Researcher: The target is a helix-turn-helix domain containing protein from Termititenax.

Target sequence: MSDSQELQELCAILAKCCPKLSGEFLRAILTPNELRELCQRWRIIKMLAAGKAQREIAQTLKTSLCKITRGSRELQKKNSPLLQALQIRKQLRSQ

Starting binder: SIDNMTLEEAKHFAANAILVALIPWVYFIGDDDDEDSEEAQEARKMANDMLKEAQKALEKAEKQ

Modeller: All structures and binding changes described here are computational predictions, not experimental observations.

Researcher: The first step is R44Y+A47L+L51M. Binder Arg44 forms a salt bridge with target Glu74, all three residues touch target Pro81, and Leu51 also meets Gln84, Ala85 and Ile88. What happens?

Modeller: The variant is predicted to bind far worse, so the starting binder remains the parent sequence. No reliable complex emerges. Losing the salt bridge and crowding Pro81 are both plausible causes.

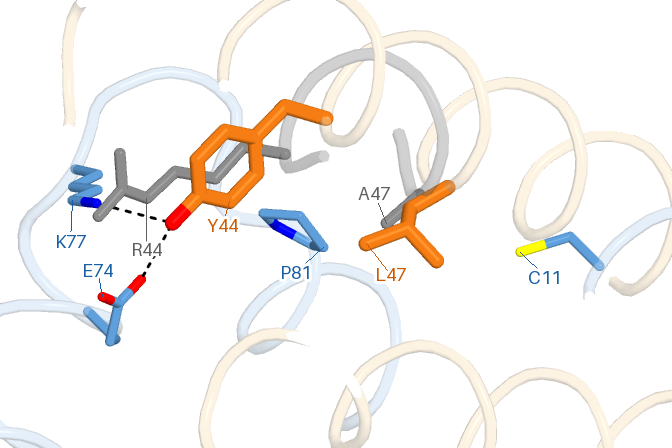
R44Y and A47L beside target Glu74, Lys77 and Pro81, with old side chains gray, new ones orange and target residues blue. Here and below, any dashes link polar atoms that lie close in one sampled model; the description keeps to bonds found in a majority of the models.

Researcher: Next is H12D+W25Y+N48T. Binder His12 touches target Cys18 and Pro19, Trp25 lies among target Arg41, Ile44, Ile45, Arg70, Gly71 and Glu74, and Asn48 hydrogen-bonds to the target's Asn79 backbone.

Modeller: This is predicted to bind better and becomes the parent sequence. Tyr25 keeps most of those neighbours, reaches target Leu82, and adds backbone-mediated hydrogen bonds with Arg41 and Lys67. Asp12 retains Pro19, while Thr48 trades its hydrogen bond for contact with target Gln84. A smaller ring may suit this partly polar pocket, though its contribution isn't isolated.

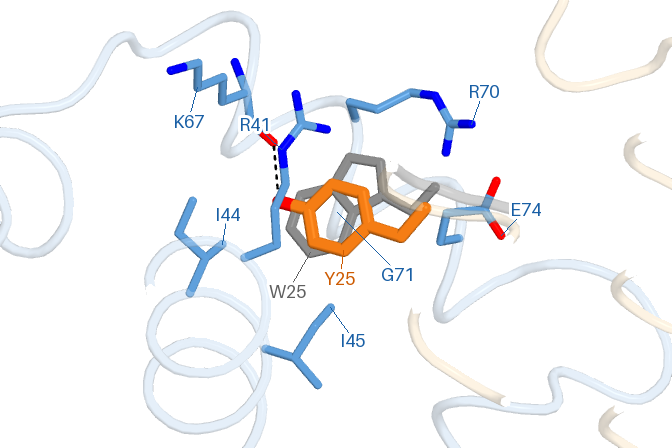
W25Y among target Arg41, Ile45, Lys67, Arg70 and Glu74.

Researcher: What about N16Y+Y25W+E35W? Binder Asn16 hydrogen-bonds to target Ser22 and the Leu14 and Cys17 backbones. Tyr25 occupies that pocket, and Glu35 forms salt bridges with target Arg70, Arg73 and Lys77.

Modeller: It is expected to be a far weaker binder, with no dependable placement on the target. Tryptophan cannot replace Glu35's charge, and tyrosine probably cannot reproduce Asn16's short-range hydrogen bonding.

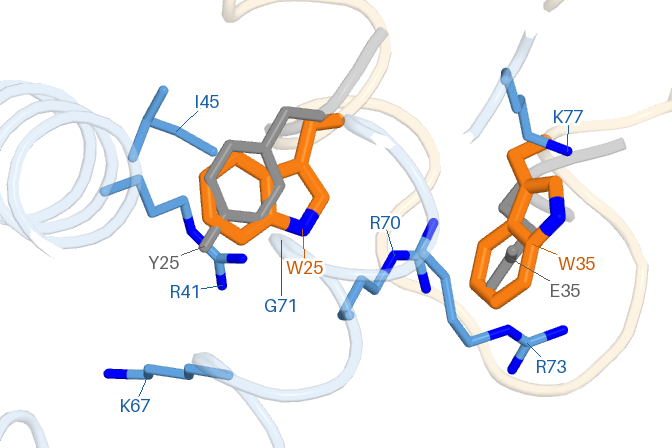
Y25W and E35W near target Arg41, Arg70, Arg73 and Lys77.

Researcher: And F13Y+R44L+M50V? Binder Phe13 grazes target Ala15, Met50 rests against it, and Arg44 pairs with target Glu74.

Modeller: That gives a much poorer predicted binder whose position is uncertain. Leucine cannot pair with Glu74, and valine may be too short to replace methionine's packing.

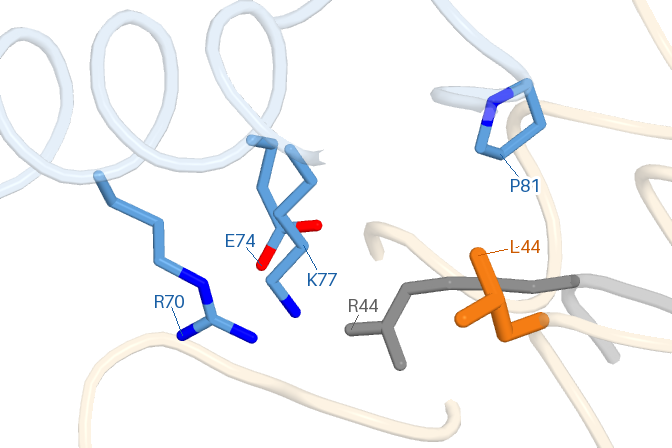
R44L with target Arg70, Glu74, Lys77 and Pro81.

Researcher: In I23R+Y27D+A43F, binder Ile23 and Tyr27 both start against target Leu7, and Tyr27 hydrogen-bonds to target Asp3. Ala43 has no consistent partner.

Modeller: The result is predicted to bind far worse, and its contacts cannot be trusted. Placing charges against a hydrophobic leucine is a likely problem, since charged groups are costly to remove from water.

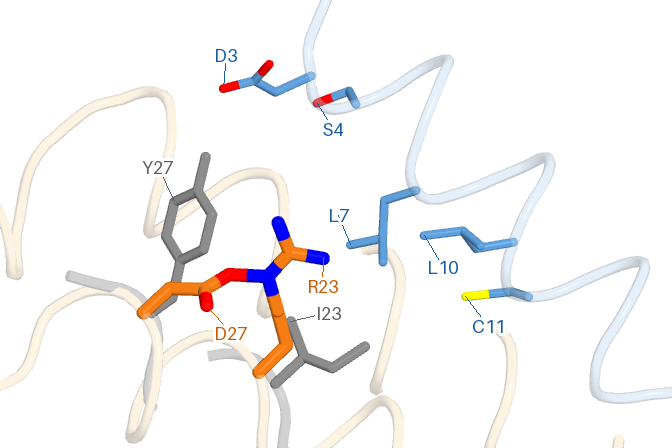
Y27D and I23R near target Asp3, Leu7 and Cys11.

Researcher: How does P24K+R44N+Q55L fare? Binder Pro24's backbone hydrogen-bonds to target Arg70, Arg44 bridges to target Glu74, and Gln55 skims target Ile88 and Gln91.

Modeller: It is expected to be a weaker binder. Lys24 meets target Leu7 and Cys11 instead of Arg70, Leu55 settles against Ile88, and Asn44 keeps only target Pro81. The added packing may not repay the missing salt bridge.

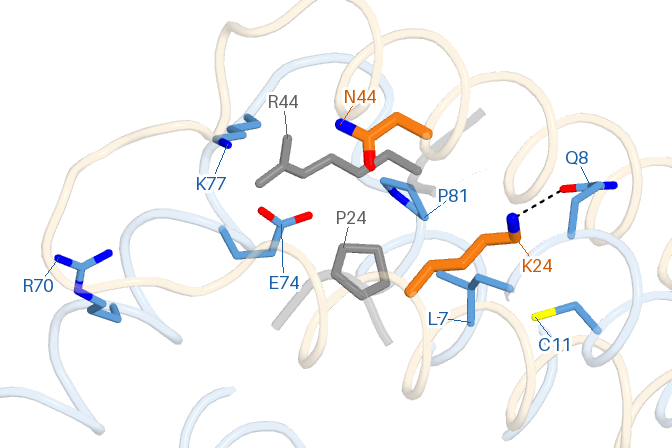
R44N and P24K with target Leu7, Cys11, Arg70, Glu74 and Pro81.

Researcher: Then comes F13L+E42Q+A47S. Binder Phe13 lightly contacts target Ala15, Glu42 brushes target Ser4 and Gln8, and Ala47 sits against target Pro81.

Modeller: This one is predicted to bind worse. Leu13 meets Ala15, Gln42 still brushes Ser4, and Ser47 keeps Pro81, so local contacts explain little. Elsewhere, binder Pro24 and Tyr25 lose backbone hydrogen bonds, suggesting a shifted fit.

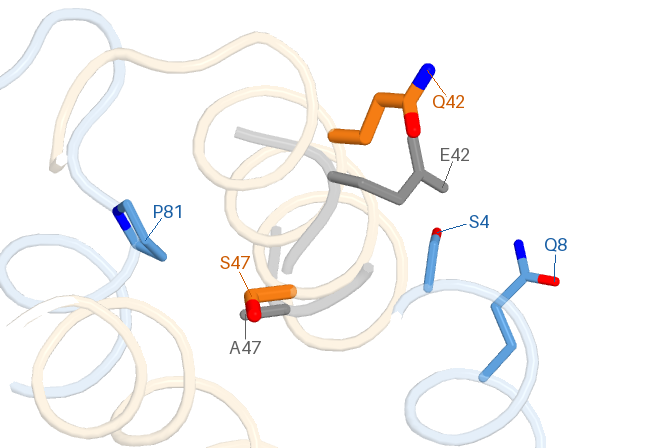
A47S and E42Q beside target Ser4, Gln8 and Pro81.

Researcher: What of N16I+E35D+E42S? Binder Asn16 hydrogen-bonds to target Leu14, Cys17 and Ser22, Glu35 pairs with target Arg70, Arg73 and Lys77, and Glu42 lies at the edge by target Ser4.

Modeller: It is a far poorer predicted binder. Ile16 touches Ser22 without the hydrogen bonds, Asp35 loses Arg70 but keeps its other bridges, and Ser42 stays marginal. Position 16 probably needs its amide, and position 35 may need glutamate's reach.

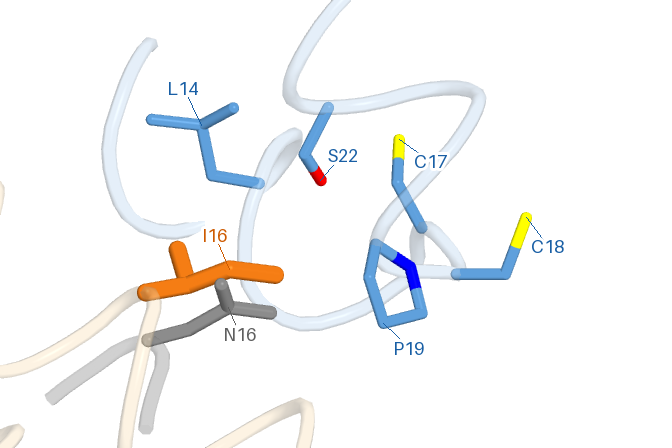
N16I beside target Leu14, Cys17 and Ser22.

Researcher: Consider D12L+L22V+E39N. Binder Asp12 touches target Pro19, Leu22 nestles among target Leu38, Trp42 and Leu82, and Glu39 contacts target Ser4.

Modeller: The design is predicted to bind worse. Leu12 keeps Pro19, Asn39 loosens from Ser4, and Val22 no longer reaches Leu82. Binder Tyr25 also loses its hydrogen bonds. Valine, one carbon smaller, may underfill this hydrophobic site.

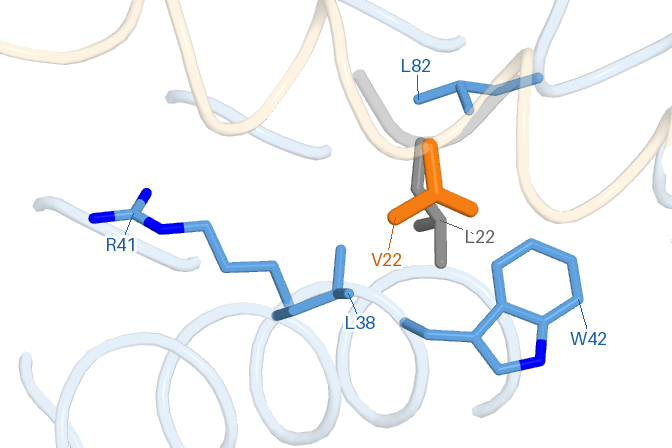
L22V among target Leu38, Trp42 and Leu82.

Researcher: And V20F+Y25W+A47W? Binder Val20 touches target Cys11, Tyr25 hydrogen-bonds with target Arg41 and Lys67, and Ala47 faces target Pro81.

Modeller: This is expected to be a much weaker binder, without a credible bound arrangement. Every side chain grows, so crowding is plausible. The starting design accommodates Trp25, which argues against blaming it alone.

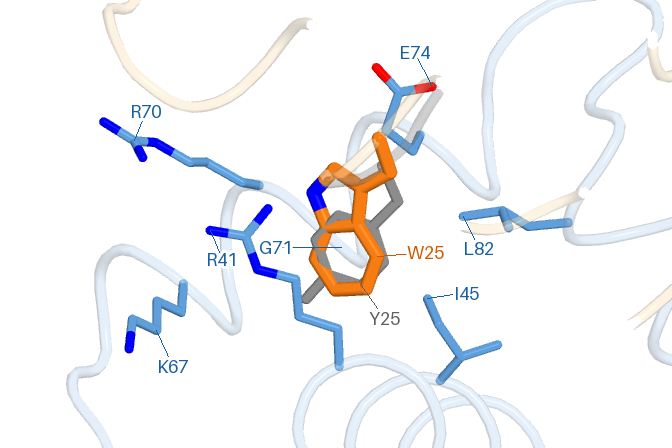
Y25W amid target Arg41, Lys67, Glu74 and Leu82.

Researcher: Next is V20I+L22I+P24L. Binder Val20 contacts target Cys11, Leu22 meets target Leu38, Trp42 and Leu82, and Pro24 has its backbone bond to target Arg70.

Modeller: It is a better predicted binder, and all three substitutions enter the parent sequence. Ile20 extends to target Leu14 and Ala15, Ile22 keeps leucine's partners, and Leu24 exchanges Arg70 for target Leu7 and Cys11. Broader hydrophobic coverage of the target's first helix probably helps.

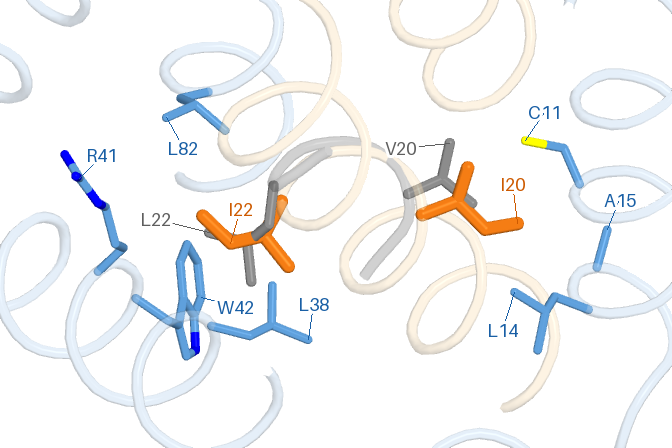
L22I and V20I with target Cys11, Leu14, Ala15, Leu38 and Trp42.

Researcher: What does Y25W+L51F+Q55N do? Binder Tyr25 now hydrogen-bonds with target Arg70 and Gly71. Leu51 lies against target Pro81, Gln84, Ala85 and Ile88, and binder Gln55 also touches Ile88.

Modeller: The variant is predicted to bind far worse, with no trustworthy geometry. Larger rings at positions 25 and 51 may keep the helices from seating together.

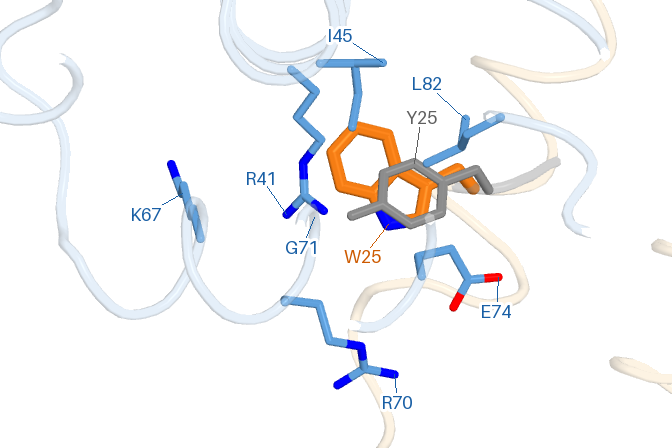
Y25W near target Arg70, Gly71, Glu74 and Leu82.

Researcher: How about A14M+E38K+L51F? Binder Ala14 touches target Leu92, Glu38 has no stable partner, and Leu51 covers the target stretch from Pro81 to Ile88.

Modeller: That is expected to be a far weaker binder. Phe51 keeps the same neighbours, Met14 adds Ile88, and Lys38 stays unengaged, so these contacts don't explain the drop. Binder Lys11 loses target Leu92 and Gln95, perhaps because added bulk displaces that end.

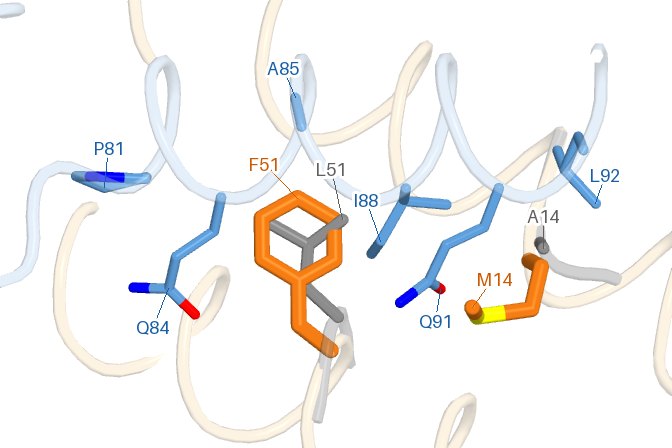
L51F and A14M along target Pro81, Ala85, Ile88 and Leu92.

Researcher: In Y27F+F28I+K52S, binder Tyr27 starts with a hydrogen bond to the target's Glu34 backbone. Phe28 rests on target Leu7, and Lys52 grazes target Gln84.

Modeller: This is expected to be a stronger binder and becomes the parent sequence. Phe27 lies against target Leu30, Glu34 and Leu38, Ser52 hydrogen-bonds to Gln84, and Ile28 only skims Leu7. Binder Glu35 also regains its bridge to target Arg70. Dropping the hydroxyl may let the ring settle among the leucines, although the polar gains could matter too.

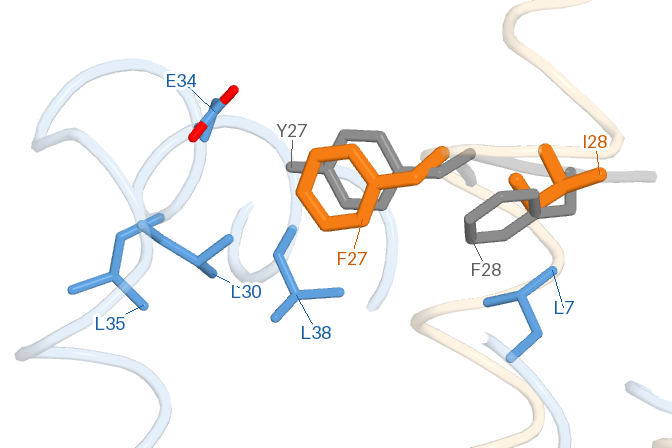
Y27F and F28I beside target Leu7, Leu30, Glu34 and Leu38.

Researcher: And N16F+A21F+L24Y? Binder Asn16 holds its hydrogen bonds to target Leu14, Cys17 and Ser22, Ala21 lightly meets target Leu82 and Ala85, and Leu24 touches target Leu7.

Modeller: It is a much poorer predicted binder, and its placement is unresolved. Phenylalanine cannot supply Asn16's side-chain hydrogen bonds, and the new rings may overfill the interface.

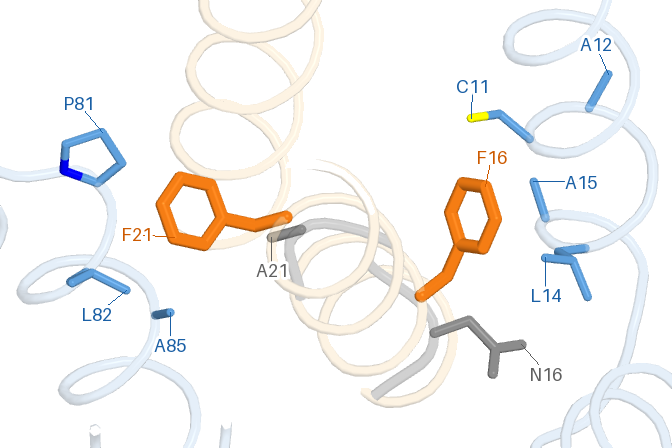
N16F and A21F near target Leu14, Ala15, Leu82 and Ala85.

Researcher: What happens with K11V+L19F+E35D? Binder Lys11 contacts target Leu92, Leu19 contacts target Leu26, and Glu35 bridges to target Arg70, Arg73 and Lys77.

Modeller: It is predicted to bind worse. Val11 keeps Leu92, Phe19 shifts to target Ser22, and Asp35 has no lasting contact, although binder Asp33 picks up Arg73. As before, the shorter acid seems less able to span this basic patch.

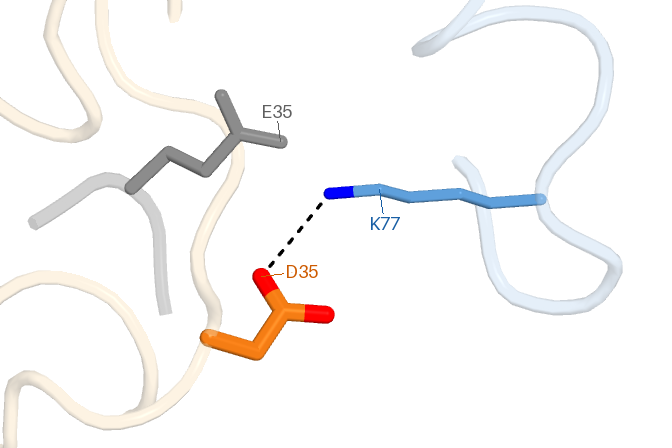
E35D near target Lys77, with the old binder laid onto the new pose.

Researcher: Take I23Q+F27Y+L58V. Binder Ile23 now touches target Leu26 and Leu38, Phe27 meets target Leu30, Glu34 and Leu38, and Leu58 rests against target Leu92.

Modeller: This is a poorer predicted binder. Gln23 keeps its neighbours, Tyr27 regains the Glu34 backbone bond but loses Leu30, and Val58 makes only glancing contacts. Polar groups beside leucines and looser packing at position 58 are plausible costs.

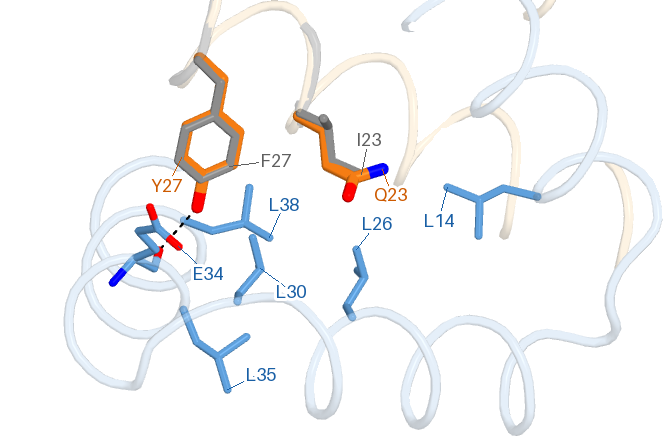
F27Y and I23Q among target Leu26, Leu30, Glu34 and Leu38.

Researcher: Which design is best overall?

Modeller: The one carrying H12D+V20I+L22I+P24L+W25Y+Y27F+F28I+N48T+K52S, which is predicted to bind far better than the start.

Its sequence: SIDNMTLEEAKDFAANAILIAIILYVFIIGDDDDEDSEEAQEARKMATDMLSEAQKALEKAEKQ

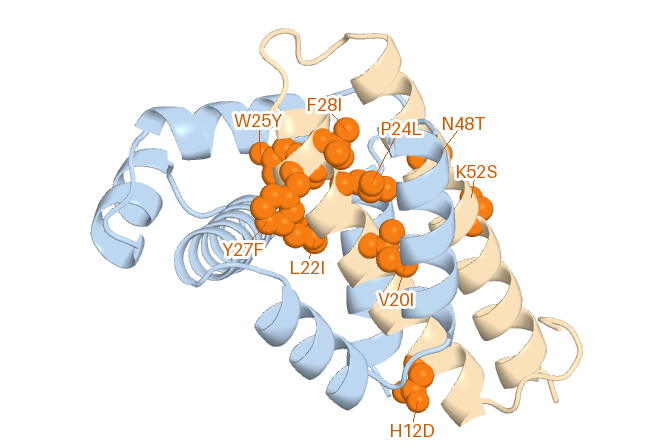
The whole final complex, with the target pale blue, the binder pale orange and side chains that differ from the start as orange spheres.

Researcher: What does this target want from a binder?

Modeller: The predictions favor a closely fitted hydrophobic face. Binder Ile18, Leu19, Ile20, Ile22, Ile23 and Leu24 cover target residues including Leu7, Cys11, Leu26, Leu38 and Trp42, while binder Ala47, Leu51 and Leu58 follow the target helix from Pro81 to Leu92. Tyrosine is favored in the partly polar pocket around binder position 25, and phenylalanine at the leucine-rich site around 27.

They also favor keeping the binder's polar anchors: Asn16 for the target backbone and Ser22, Glu35 for target Arg70, Arg73 and Lys77, and Arg44 for target Glu74. They disfavor new aromatic bulk at binder positions 16, 19, 20, 21, 47 and 51, shorter side chains at 22 and 35, and polar ones at 23. Because every step combines substitutions, each single-position preference remains an inference.